# Minibinder design against Group-specific protein

A tryptophan one residue from the C-terminus was the most distinctive feature of this site on Group-specific protein. It ended a helix bearing a tyrosine, a methionine and two lysines, and the starting binder, a 70-residue miniprotein, was modelled against it. Structures and outcomes alike were computed, not measured, with effects on binding read from the predicted interfaces.

Target sequence: MKAAVKHNISDFKDYLKSNDIYMEENIDENDGSVHFSVGLETEAGAKIQLIAAFQNEHPTVDIYCFNVAHVPDATSTNDILHVINELNTSYRFAKFTLNKQNAIDISTSLAFSEPNFNPALVFEHTRMLYKLANDEYKNLMKVIWA

Starting binder: MSFFDRFSPEEVERQAPVMIEVVSEGVPDERGRRRAIRNIEELLDWNYQNNGALSEEVEAALEDLLDRLR

The two are predicted to dock like this:
Amino acid sequence: MKAAVKHNISDFKDYLKSNDIYMEENIDENDGSVHFSVGLETEAGAKIQLIAAFQNEHPTVDIYCFNVAHVPDATSTNDILHVINELNTSYRFAKFTLNKQNAIDISTSLAFSEPNFNPALVFEHTRMLYKLANDEYKNLMKVIWA
Amino acid sequence: MSFFDRFSPEEVERQAPVMIEVVSEGVPDERGRRRAIRNIEELLDWNYQNNGALSEEVEAALEDLLDRLR
Repeated sequence: MKAAVKHNISDFKDYLKSNDIYMEENIDENDGSVHFSVGLETEAGAKIQLIAAFQNEHPTVDIYCFNVAHVPDATSTNDILHVINELNTSYRFAKFTLNKQNAIDISTSLAFSEPNFNPALVFEHTRMLYKLANDEYKNLMKVIWA
Repeated sequence: MSFFDRFSPEEVERQAPVMIEVVSEGVPDERGRRRAIRNIEELLDWNYQNNGALSEEVEAALEDLLDRLR
């Protein structure tokens, strides 16, 4: 892990503490990378996971909202991929994807120059993904259920 | 082995009104109608297997919607 990334992680931890924000720090056993996570519920009761994941060798943070919606086998994959494509054309800083467990996730990434890490921007985009999960849930359910 | 078994009863009760709303707004075609019927039938069967976890209002709305679709 580069020293700049270690500093960015320390700054993000200080930001969370200073703002009374809970996210659990985790270290990946395979590559030593650090991510922060919290489990939340959406307004419709979907249990989601928000993650801010720091890359080891670049000051890039990958941000995820996992499990926004689950897709039953009865739903056409083509139908769900069509609505996903429509959503992805509507958002500049968010990517909707269907994962291998047939759940829909939202993600984005922030790349910083080494002296210009902004922990508030990381958290702001984390919150944005949670907002999108809430805002788009009904549109996803229209394709899933009907 | 219902799709709904992946969720707690509380989760299903919170999701069912959204299913009712989106199906009630209309289904796109005959394939959508059959999919909606199957999904509602599966949810009602899940409700029976889970001691009527859904409220009477939600269960009645699902049954009415199913009758309209069939």

Residues below belong to the binder unless assigned to the target.

## 1. p.Arg35Lys/p.Asn39His

The pair p.Arg35Lys/p.Asn39His gave a predicted gain over the start and became the running best. In helix 2, Lys35 exchanged arginine's salt bridge with target Asp79 for hydrogen bonds to target Ser76 and the target Val143 backbone. His39 lost asparagine's hydrogen bond to the target Trp145 backbone but lay against target Pro72 and Trp145, while the Ala36 backbone took up that bonding role. A ring may suit this ring-lined patch, though neither mutation was tested alone.

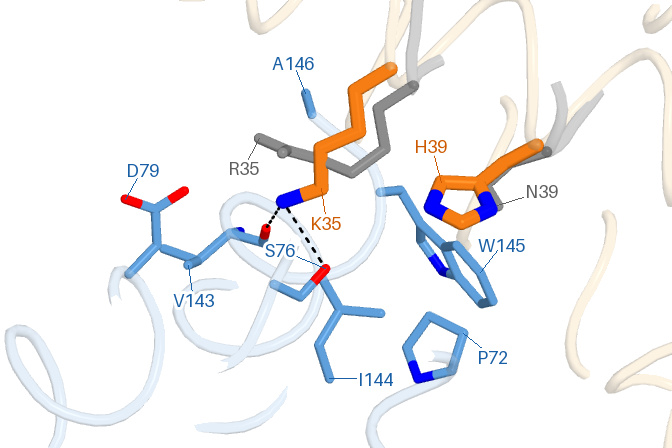
Mutations p.Arg35Lys/p.Asn39His, with old side chains gray and new ones orange, near target Pro72, Ser76, Asp79 and Trp145 in blue. Dashes in these pictures mark polar contacts in a single prediction; the text counts only contacts that most of the models share.

## 2. p.Arg6Ser

With p.Arg6Ser, the modelled interaction became much weaker. Arg6, in the N-terminal loop, had only grazed target His70 and Gln101, and serine brushed target Asp73 instead. However, Phe3, Glu11 and Arg14 lost their contacts with target His70, Lys47 and Glu41 respectively, suggesting that arginine helped position the whole segment.

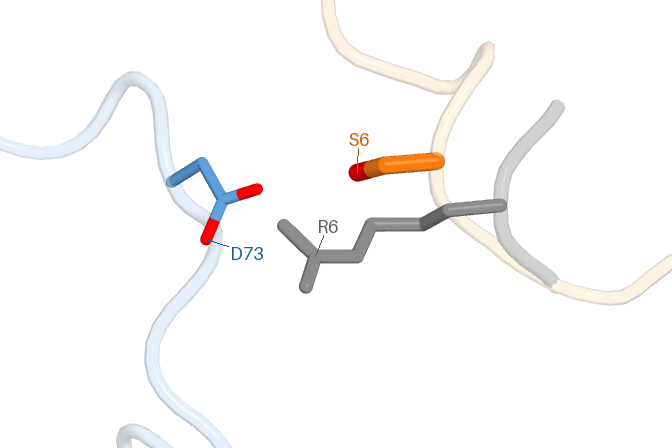
Mutation p.Arg6Ser near target Asp73, with the old binder overlaid on the new pose.

## 3. p.Phe3Glu/p.Val18Phe

A large predicted loss followed p.Phe3Glu/p.Val18Phe, and the binder could not be placed reliably. Loop residue Phe3 had rested on target His70, Pro72 and Trp145, and Val18 in helix 1 on target Tyr137 and Met141. Either charge in the first patch or bulk in the second could have been responsible.

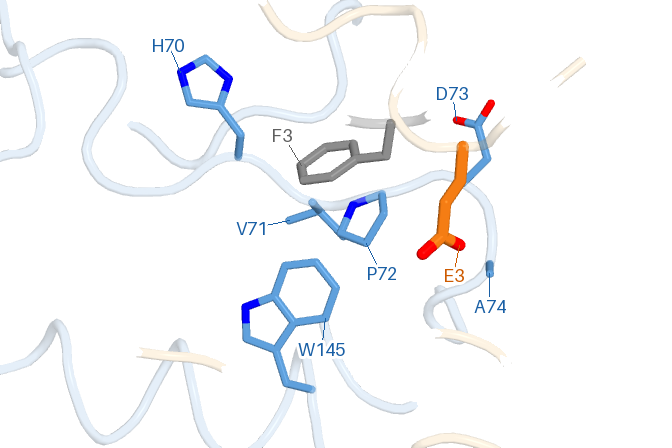
Mutation p.Phe3Glu near target His70, Pro72 and Trp145.

## 4. p.Val27Ile

The mutation p.Val27Ile weakened the modelled interaction. Val27, in the loop between helices 1 and 2, had sat against target Ala146. Isoleucine hardly reached it, and Val22 parted from target Met141, so the extra carbon may have disturbed a close fit.

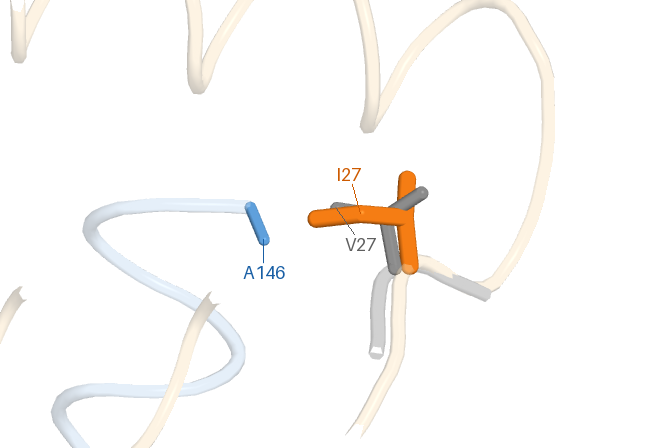
Mutation p.Val27Ile beside target Ala146.

## 5. p.Arg6Glu

The p.Arg6Glu design showed a large predicted loss. Unlike the loosely engaged arginine, glutamate pressed against target Pro72 and Asp73 and hydrogen-bonded to the latter's backbone, bringing like charges together. Phe3, Glu11 and Arg14 lost the same contacts as with serine, so removing arginine probably mattered more than the repulsion.

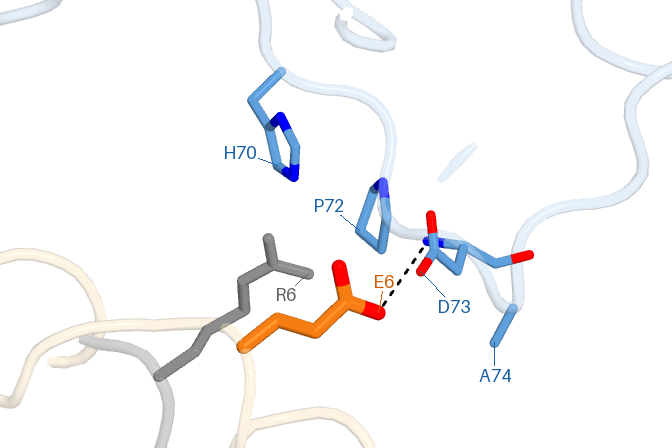
Mutation p.Arg6Glu near target Pro72 and Asp73, with the old binder overlaid on the new pose.

## 6. p.Arg6Ile/p.Glu11Ser

Together, p.Arg6Ile/p.Glu11Ser made the modelled interaction far weaker. Ile6 settled on target His70, while Ser11 in helix 1 gave up glutamate's contact with target Lys47 and only skimmed target Ala44 and Gly45. Lys35 and Arg38 also lost polar contacts. This fitted a preference for Arg6, although the two effects could not be separated.

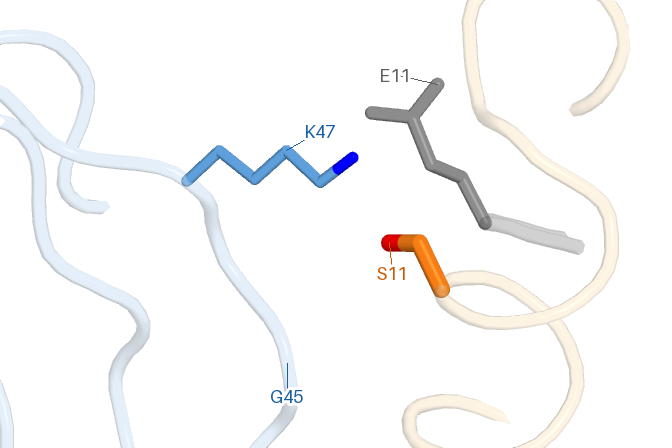
Mutation p.Glu11Ser near target Gly45 and Lys47.

## 7. p.Glu11Lys

Reversing a charge with p.Glu11Lys brought a large predicted loss. Lysine left target Lys47, plausibly through repulsion, and made only glancing contact with target His70. Farther away, Val22 lost target Lys138, and Lys35 its hydrogen bond to target Ser76.

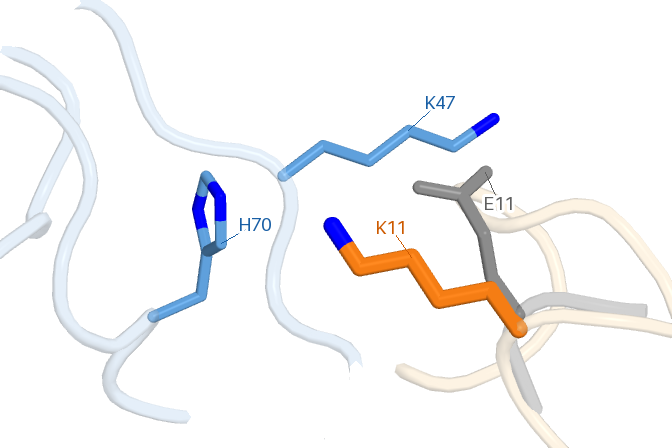
Mutation p.Glu11Lys near target Lys47 and His70.

## 8. p.Met1Glu

The modelled interaction grew stronger with p.Met1Glu, which joined the running best. Neither residue at the N-terminus held a lasting contact with the target. Gln15 gained hydrogen bonds to target Tyr137 and the target Ala44 backbone, while Ala36 lost its bond to target Trp145. The benefit seemed indirect, and the contacts left its cause unclear.

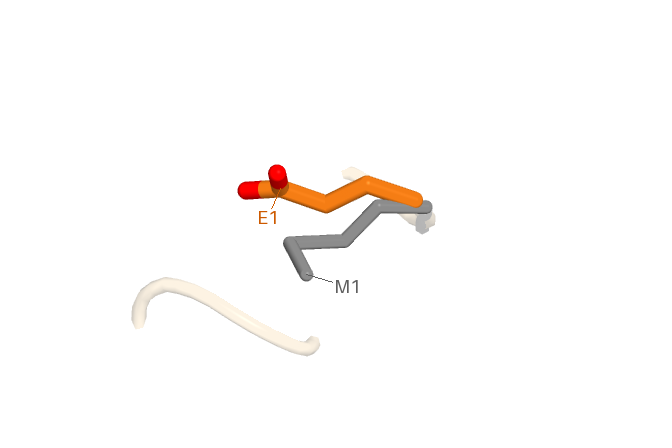
Mutation p.Met1Glu, with no target residue close enough to draw.

## 9. p.Pro28Ala

Against the new running best, p.Pro28Ala was a predicted loss. Proline had leaned on target Ala146, which alanine scarcely met, and the new Gln15 hydrogen bonds disappeared. The proline ring probably supplied both packing surface and stiffness to the loop after helix 1.

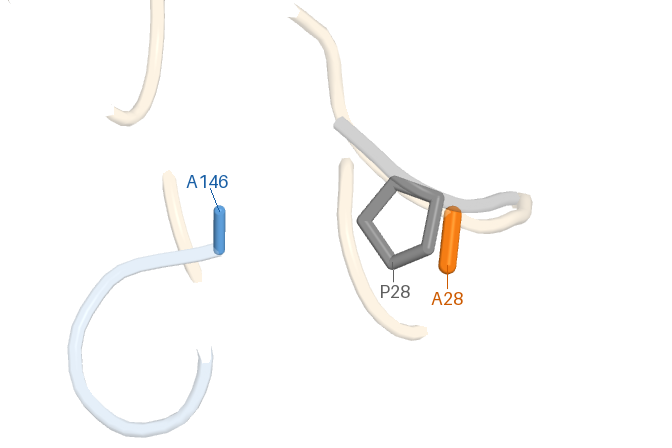
Mutation p.Pro28Ala beside target Ala146.

## 10. p.Phe7Gln/p.Arg14Gln

The modelled interaction weakened sharply with p.Phe7Gln/p.Arg14Gln. Gln7 kept the loop's contact with target His70, but without an aromatic face. In helix 1, Gln14 lay on target Gly45, replacing an arginine that had paired with target Glu41 despite nearby target Lys47. Val22 also lost target Trp145. Either the missing ring or the missing charge could have contributed.

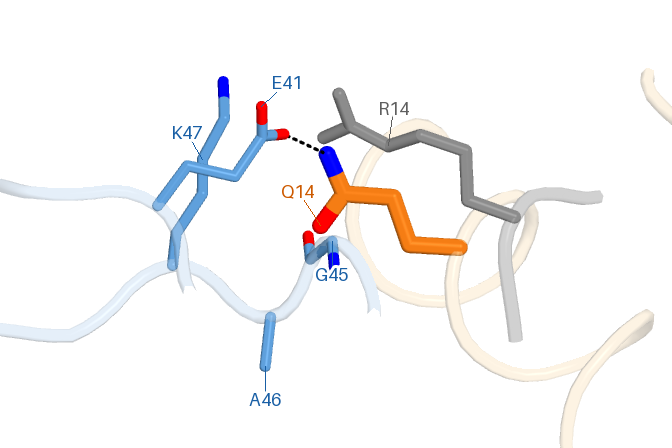
Mutation p.Arg14Gln near target Glu41, Gly45 and Lys47.

## 11. p.Met19Phe

Introducing p.Met19Phe caused a large predicted loss. Both side chains reached from helix 1 to target Trp145, but with phenylalanine the binder shifted, pulling Phe4 off that tryptophan and Phe3 off target His70. Flexible methionine apparently fitted where a rigid ring forced rearrangement.

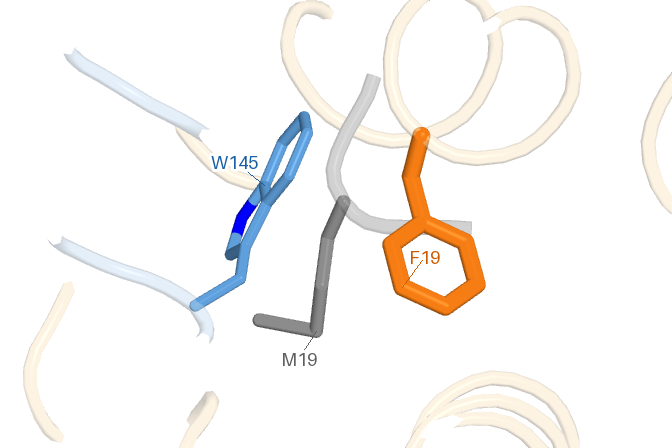
Mutation p.Met19Phe beside target Trp145.

## 12. p.Pro17Arg

A predicted gain came with p.Pro17Arg, which was carried forward. Neither residue engaged the target consistently, but removing proline from helix 1 may have relaxed its backbone. Arg14 left target Glu41 and the like charge of target Lys47 to lie on target Gly45 and hydrogen-bond to the target Ala44 backbone. Phe3 regained target Val71. Glu11 lost target Lys47, so that contact appeared dispensable here.

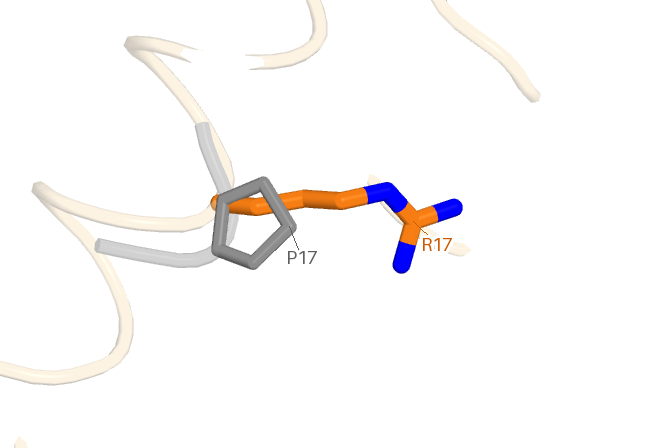
Mutation p.Pro17Arg, with no target residue near enough to show.

## 13. p.Arg14Val

With p.Arg14Val, the modelled interaction was weaker than in the updated running best. Arginine had covered target Gly45 and Ala46 and hydrogen-bonded to target Ala44 and Tyr137. Valine retained only target Gly45, consistent with its short reach and lack of side-chain donors.

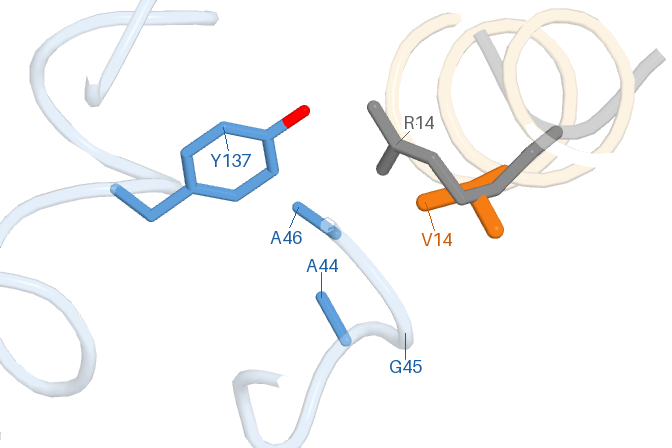
Mutation p.Arg14Val near target Ala44, Gly45, Ala46 and Tyr137.

## 14. p.Arg31Glu

The mutation p.Arg31Glu left the modelled interaction essentially unchanged and was not kept. A salt bridge from helix 2 to target Asp79 became a pairing of like charges, suggesting that this bridge contributed little, perhaps because water screened it.

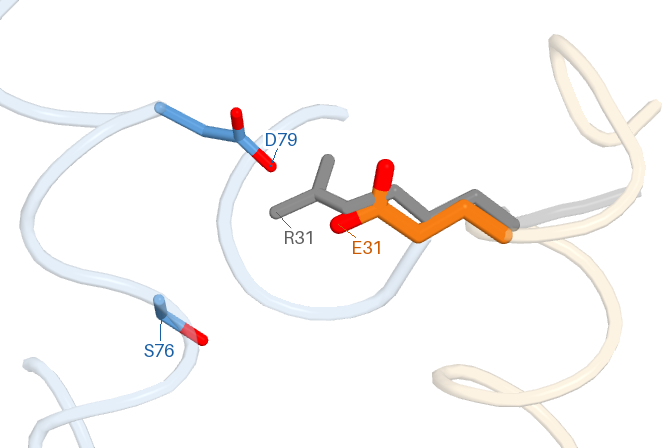
Mutation p.Arg31Glu near target Ser76 and Asp79.

## 15. p.Gln15Ala/p.Glu25Arg

Combining p.Gln15Ala/p.Glu25Arg in helix 1 produced a large predicted loss, with no dependable binding geometry. Gln15 had by then only brushed target Trp145, whereas Glu25 had formed salt bridges with target Lys138 and Lys142. A positive charge facing those lysines was the likelier cause, but no design isolated it.

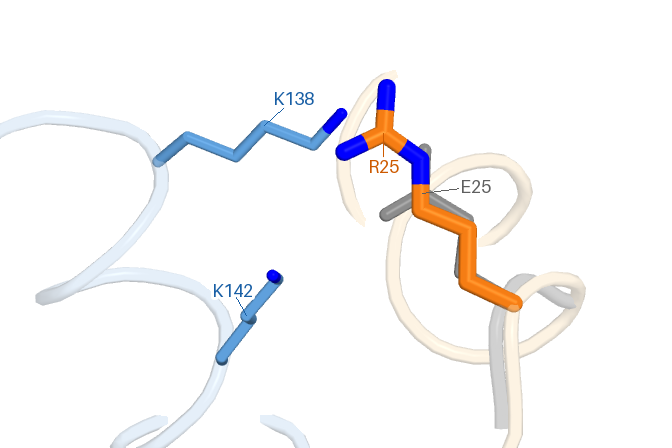
Mutation p.Glu25Arg near target Lys138 and Lys142, with the variant overlaid on the earlier pose.

## 16. p.Arg31Lys

Neither a clear predicted gain nor a loss followed p.Arg31Lys, so Arg31 stayed. Lysine preserved the salt bridge with target Asp79, yet glutamate had fared similarly without it, implying little charge preference here.

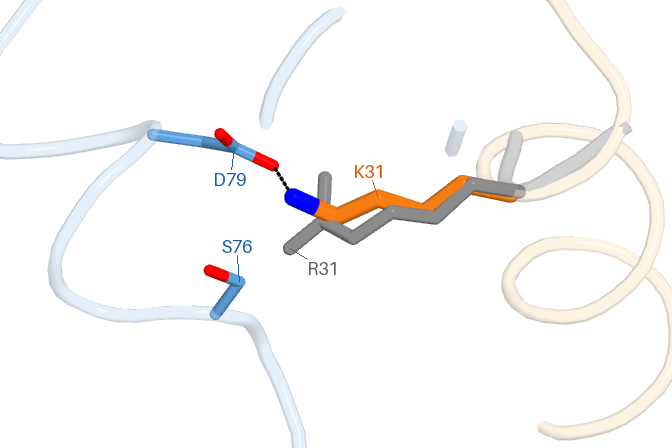
Mutation p.Arg31Lys near target Ser76 and Asp79.

## The overall best design

The best design carried p.Met1Glu/p.Pro17Arg/p.Arg35Lys/p.Asn39His. It showed a large predicted gain over the start, with a confidently modelled interface.

Final binder: ESFFDRFSPEEVERQARVMIEVVSEGVPDERGRRKAIRHIEELLDWNYQNNGALSEEVEAALEDLLDRLR

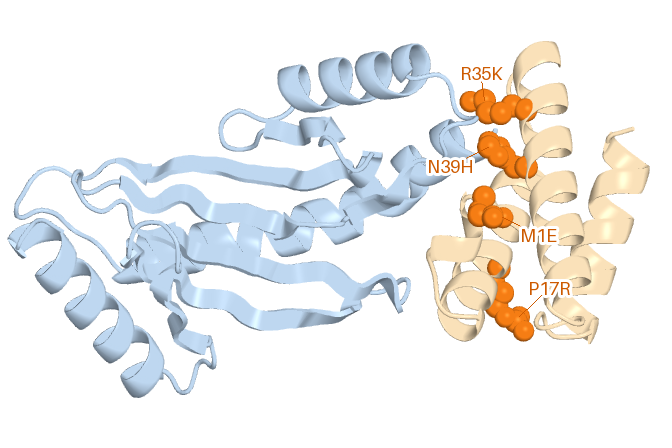
The final complex, with the target pale blue, the binder pale orange and the mutated side chains as orange spheres.

## What this target wants

The predictions favored a snug, largely nonpolar shell around target Trp145, built from aromatic Phe3, Phe4 and His39, flexible Met19 and compact Val22. Beside it, Phe7 covered target His70, Val18 met target Tyr137 and Met141, and Val27 and Pro28 fitted against target Ala146.

Around that core, the favored design offered acidic Glu21 and Glu25 to the lysines of the target helix, a long hydrogen-bond donor, Arg14, to target Ala44 and Tyr137, and Lys35 to target Asp79 and Val143. The predictions also preferred Glu1, Arg6, Glu11 and Arg17, although none held a steady contact in the final complex, while position 31 tolerated either charge.

They argued against extra bulk at positions 19 and 27, lysine at 11, and the replacements tried for Arg6, Arg14 and Pro28. Polar residues at positions 3 and 7, a large ring at 18 and a positive charge at 25 also looked risky, though that evidence came only from paired mutations.